The target is a Rieske domain-containing protein from Phycisphaerales.

Target sequence: MANWHPTVDENELSEDTPQAVTVEGESIVLCKVKDQVTAFINSCPHAGLPLDSGDVTDGVLTCPFHGYTFNVCTGKNTTFETDPALKQFPVRIVDGKVEVQVEE

Starting nanobody, numbered sequentially along the chain: QVQLVESGGGSVQPGESLRLSCQASGRSISLYSMAWYRQAPGKQRELVARISDGGSTDYGDSAWGRFTISRDNTRNTVYLQMTSLNVEDTAVYYCNGERGGGDFPGFVREYWGRGTQVTVSS

All structures and outcomes here come from computational predictions of the interface, and none has been measured.

## Mutant 1: position 101

The first mutant has glutamine in place of the binder's Gly101, a CDR3 residue whose backbone hydrogen-bonds to the target's Gln36. It comes out behind the starting design in the prediction. With no reliable pose to inspect, the cause is unclear, and glycine stays.

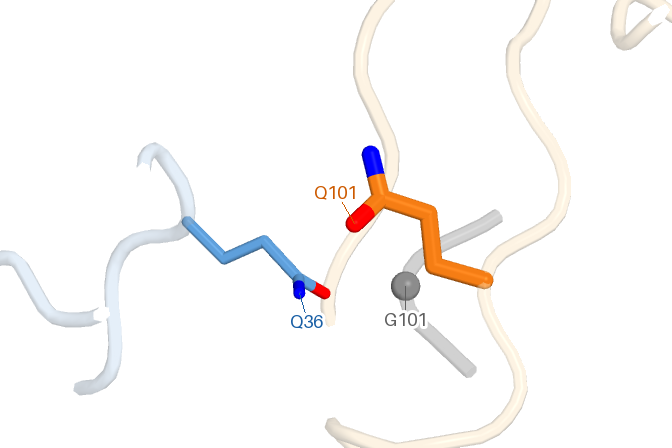
Glutamine in place of Gly101 near Gln36, with the old side chain gray, the new one orange and the target blue. Here and below, any dashes link polar atoms that lie close in one sampled model; the description keeps to bonds found in a majority of the models.

## Mutant 2: position 110

Tryptophan goes in place of Glu110, a CDR3 residue that pairs its backbone with the target's Ile93 and Asp95 and rests against Val94. This mutant is far less likely to bind, by the model, and is dropped. It cannot be docked with confidence, but the large indole may be hard to fit beside paired backbones.

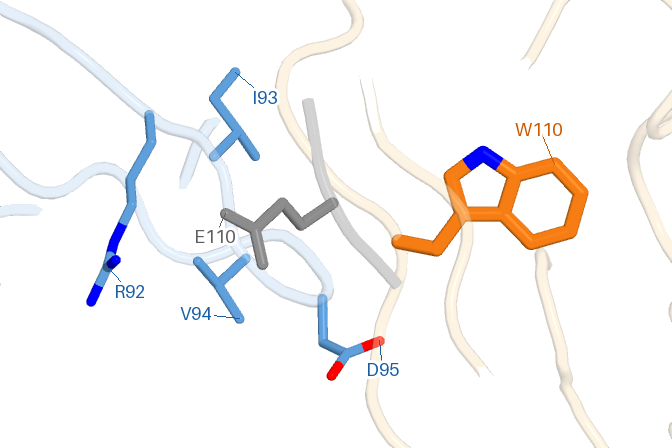
Tryptophan in place of Glu110, overlaid on the earlier design's pose, with target residues Arg92 to Asp95.

## Mutant 3: position 101

Next is alanine in place of Gly101, the backbone partner of the target's Gln36. It underperforms in silico and yields no dependable pose. Perhaps a methyl group costs some of glycine's flexibility and offers little in return. Glycine remains.

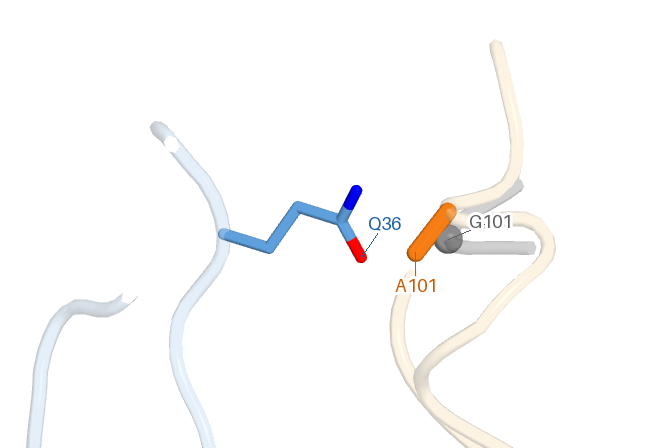
Alanine in place of Gly101, beside the target's Gln36.

## Mutant 4: position 110

Lysine in place of Glu110 reverses the charge of the residue lying on the target's Val94. The mutant is expected to be a much weaker binder and is discarded. Its placement is uncertain, though a positive charge near the target's Arg92 could be unfavorable.

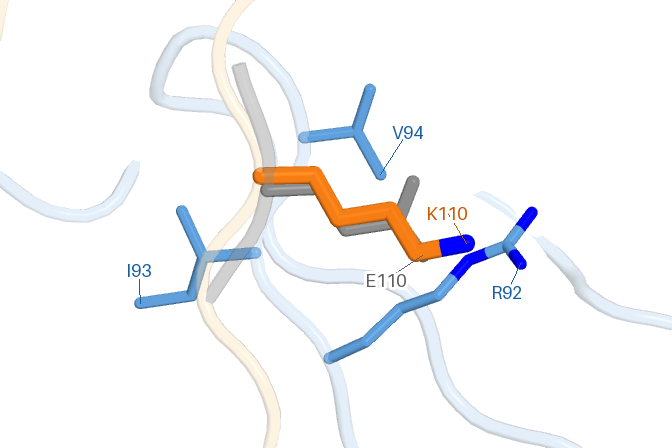
Lysine in place of Glu110, with the target's Arg92, Ile93 and Val94.

## Mutant 5: position 110

Here isoleucine is in place of Glu110, at the same spot along the target's Ile93, Val94 and Asp95. It comes out ahead in the prediction and becomes the working design. The backbone bonds and the Val94 contact persist, and the binder's Val108 now touches the target's Arg92. Isoleucine is compact, nonpolar and favors an extended strand, which probably suits this site better than glutamate, lysine or tryptophan.

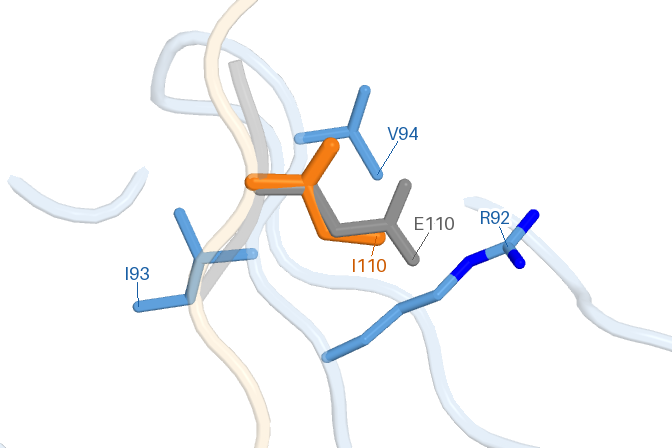
Isoleucine in place of Glu110, with the target's Arg92, Ile93 and Val94.

## Mutant 6: positions 104 and 106

Two CDR3 mutations come together: asparagine in place of Phe104 and alanine in place of Gly106. The phenylalanine covers the target's Val33, Gln36, Val37, Thr38 and Cys73, while the glycine pairs with the backbone of Val91. The pair underperforms the working design in silico and is not kept.

Asn104 hydrogen-bonds to the target's Gln36, Thr38 and Val37 backbone and still touches Cys73, and Ala106 keeps the Val91 bond. Extra hydrogen bonds evidently do not guarantee a gain, but neither mutation can be blamed individually.

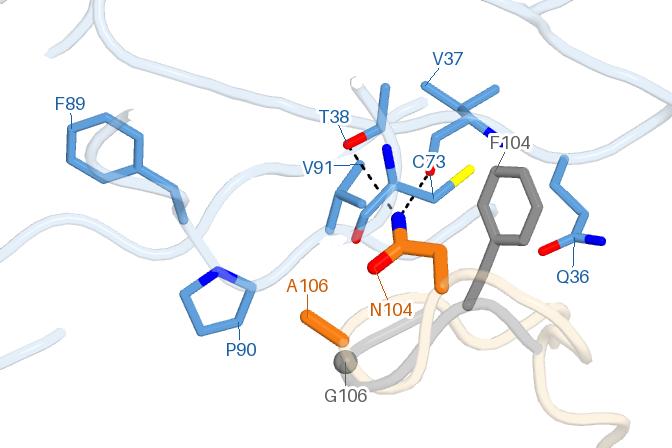
Asparagine in place of Phe104 and alanine in place of Gly106, with target residues including Gln36, Thr38, Cys73 and Val91.

## Mutant 7: position 107

This mutant puts isoleucine in place of Phe107, whose CDR3 ring sits against the target's Gln36, Val37, Val91 and Ile93. It falls far behind in the prediction, so phenylalanine stays. No trustworthy pose emerges. Since both residues are hydrophobic, shape is the likelier problem, as isoleucine branches right next to the backbone.

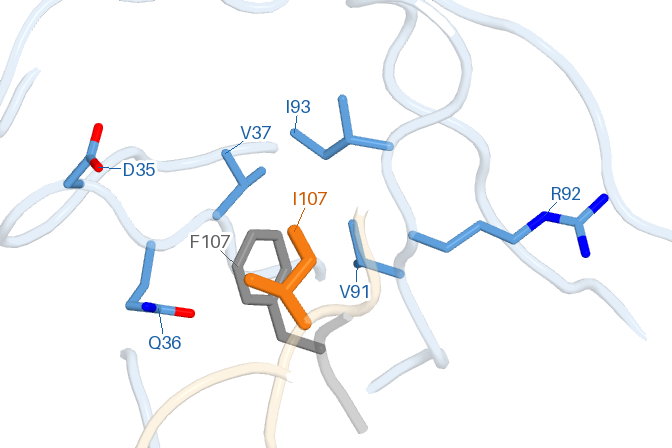
Isoleucine in place of Phe107, among target residues including Gln36, Val37, Val91 and Ile93.

## Mutant 8: position 101

Tyrosine goes in place of Gly101, which holds the target's Gln36 through its backbone alone. By the model, this mutant is more likely to bind, and it is carried forward. Tyr101 hydrogen-bonds to the target's Asp35 and lies against Asp35 and Gln36, while the binder's Phe104 loses touch with Val33. A ring tipped with a hydroxyl can both cover surface and bond to a carboxylate, a combination that glutamine and alanine presumably cannot match.

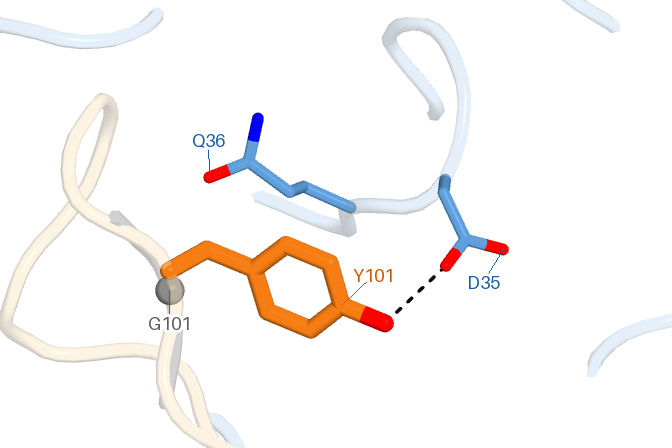
Tyrosine in place of Gly101, with the target's Asp35 and Gln36.

## Mutant 9: position 107

Tyrosine in place of Phe107 adds a hydroxyl to the ring that contacts the target's Gln36, Val37, Val91 and Ile93. A much weaker binder is expected, and the mutation is dropped. The model settles on no pose, but this largely nonpolar site may have neither room nor a partner for the hydroxyl.

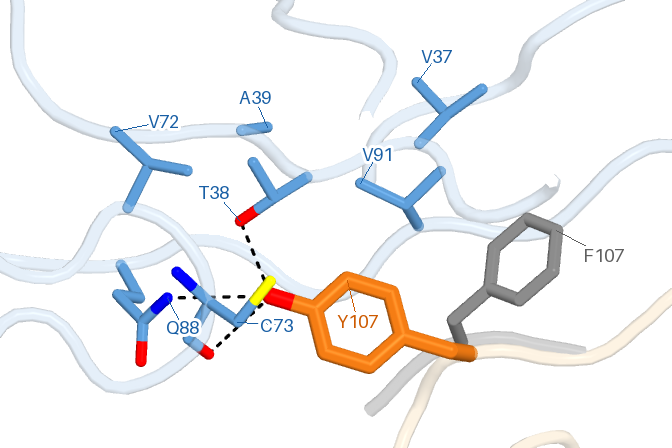
Tyrosine in place of Phe107, with target residues including Val37, Thr38, Cys73 and Val91.

## Mutant 10: position 109

Glutamine goes in place of Arg109, a CDR3 residue that forms salt bridges with the target's Glu10 and Asp35 and hydrogen-bonds to the Asp35 backbone. The mutant underperforms badly in silico, so arginine stays. Although the pose is unreliable, a plausible reason is that a shorter, neutral side chain cannot replace those charge pairs.

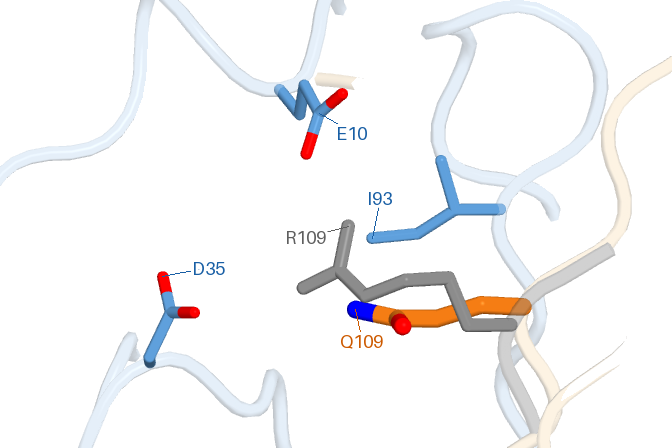
Glutamine in place of Arg109, with the target's Glu10, Asp35 and Ile93.

## Mutant 11: position 108

Next comes tyrosine in place of Val108, which pairs with the backbone of the target's Val91 and Ile93 and touches Arg92. The prediction puts it far behind the working design, and valine is retained. Tyr108 keeps those contacts and also reaches the target's Trp4, while the binder's Phe104 loses Val37. These small shifts do not explain so large a drop.

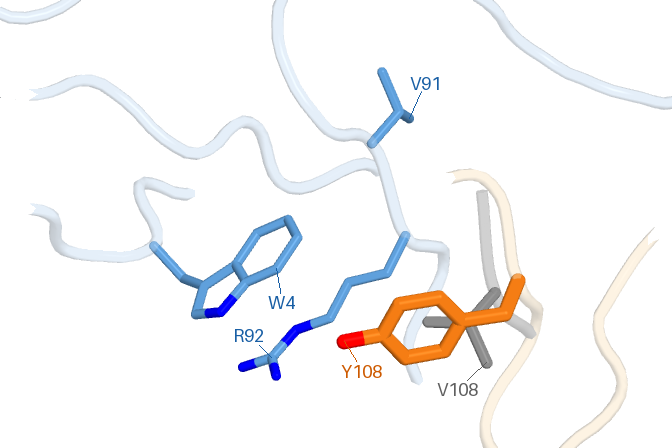
Tyrosine in place of Val108, with the target's Trp4, Val91 and Arg92.

## Mutant 12: position 106

This one has leucine in place of Gly106, a backbone partner of the target's Val91. It is expected to be a stronger binder and becomes the working design. Leu106 keeps that bond and leans on the target's Gln88, probably covering surface that glycine leaves bare. Elsewhere in the binder, Phe104 trades Val37 and Thr38 for Val33, Arg109 gains a hydrogen bond to Gln36, and Arg27 loses a salt bridge to Asp35.

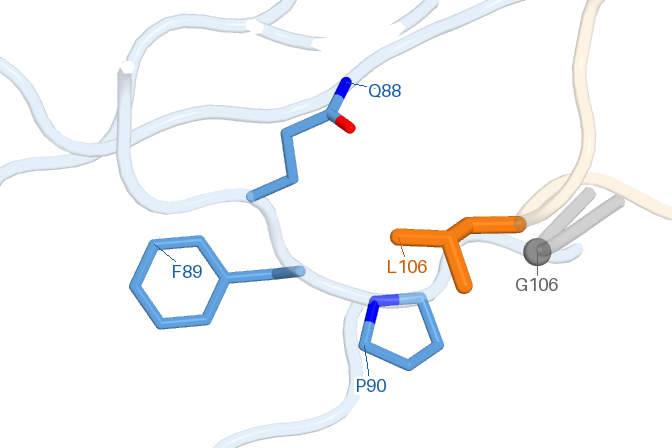
Leucine in place of Gly106, with the target's Gln88, Phe89 and Pro90.

## Mutant 13: position 27

In CDR1, tyrosine goes in place of Arg27, which has no lasting target contact in the working design. The mutant is less likely to bind, by the model, and is set aside. Tyr27 also stays clear of the target, and several CDR3 contacts shift without explaining the result. Arginine's charge may help near the acidic Asp35 even without a persistent salt bridge.

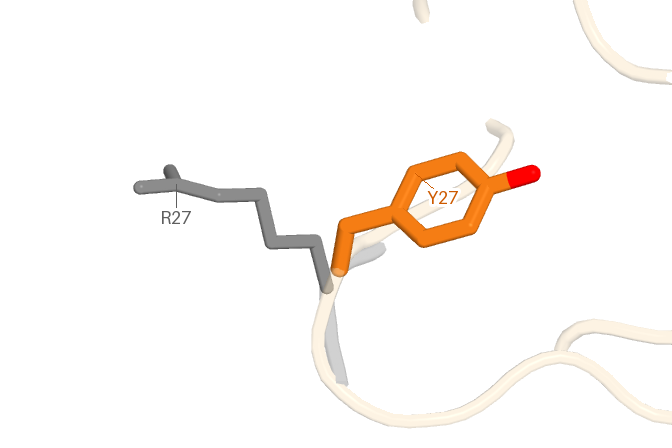
Tyrosine in place of Arg27, with no target residue close enough to draw.

## Mutant 14: positions 102 and 104

This mutant combines threonine in place of Gly102 with threonine in place of Phe104. The glycine makes no regular contact, while the phenylalanine touches the target's Val33, Gln36 and Cys73. Together they outperform the working design in silico, and both are kept.

Thr104 hydrogen-bonds to the target's Gln36 and stays against Cys73, and Thr102 remains off the interface. The binder's Arg27 regains Asp35 and Leu106 reaches Pro90, while Arg109 lets go of Gln36 and Ile93. An aromatic ring thus seems dispensable at 104, though the gain could come from either mutation.

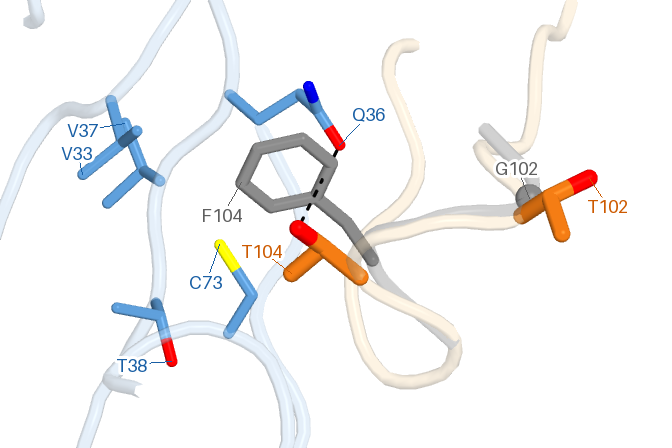
Threonines in place of Gly102 and Phe104, with the target's Val33, Gln36, Val37, Thr38 and Cys73.

## Mutant 15: position 107

Leucine goes in place of Phe107, the ring lying on the target's Gln36, Val37, Val91 and Ile93. It comes out ahead in the prediction and is carried forward. Leu107 keeps all of these except Val37. The binder's Arg109 returns to Ile93, while Thr104, Leu106 and Val108 each shed a packing contact.

Like phenylalanine, leucine is nonpolar and branches one carbon farther out than isoleucine, which may be the shape this site needs. However, isoleucine and tyrosine were tested in earlier backgrounds, so the comparison is imperfect.

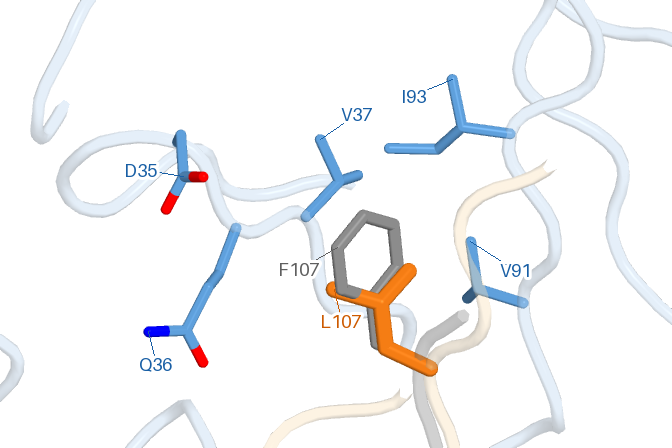
Leucine in place of Phe107, with the target's Asp35, Gln36, Val37, Val91 and Ile93.

## Mutant 16: position 101

Serine goes in place of Tyr101, which hydrogen-bonds to the target's Asp35 and rests on Gln36. The mutant is expected to be a far weaker binder, so tyrosine stays. Ser101 bonds to Gln36 instead, and the binder's Tyr111 loses contact with Asp95. A hydroxyl alone appears insufficient without the ring's reach and surface.

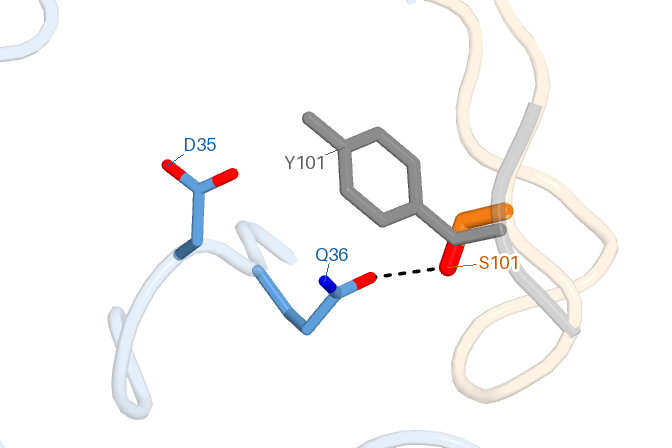
Serine in place of Tyr101, with the target's Asp35 and Gln36.

## What this target wants

The best design is mutant 15, carrying Tyr101, Thr102, Thr104, Leu106, Leu107 and Ile110. It has a confidently modelled interface and comes out far ahead of the start in the prediction.

Final sequence: QVQLVESGGGSVQPGESLRLSCQASGRSISLYSMAWYRQAPGKQRELVARISDGGSTDYGDSAWGRFTISRDNTRNTVYLQMTSLNVEDTAVYYCNGERGYTDTPLLVRIYWGRGTQVTVSS

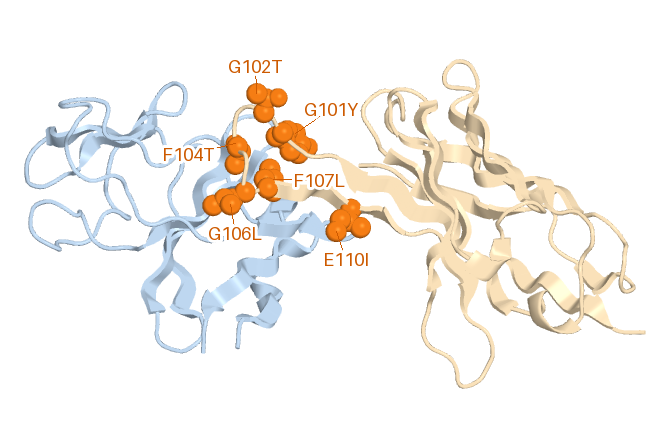
The final complex, with the target pale blue, the binder pale orange and side chains that differ from the start as orange spheres.

The predictions favor a CDR3 that runs along the target's Val91 to Asp95, with backbone hydrogen bonds from binder positions 106, 108 and 110 and framework Trp112. Along this stretch they prefer aliphatic side chains: leucine at 106 against Gln88, leucine at 107 against Val91 and Ile93, valine at 108, and isoleucine at 110 against Arg92 and Val94.

At the target's acidic patch, they favor Arg109 toward Glu10, and Arg27 and Tyr101 toward Asp35. Threonine fits at 104 beside Gln36 and Cys73, though it is only tested together with Thr102.

By the model, the things to avoid are bulky aromatics at 108 and 110, lysine at 110, isoleucine or tyrosine at 107, alanine, serine or glutamine at 101, and loss of the arginine at 27 or 109.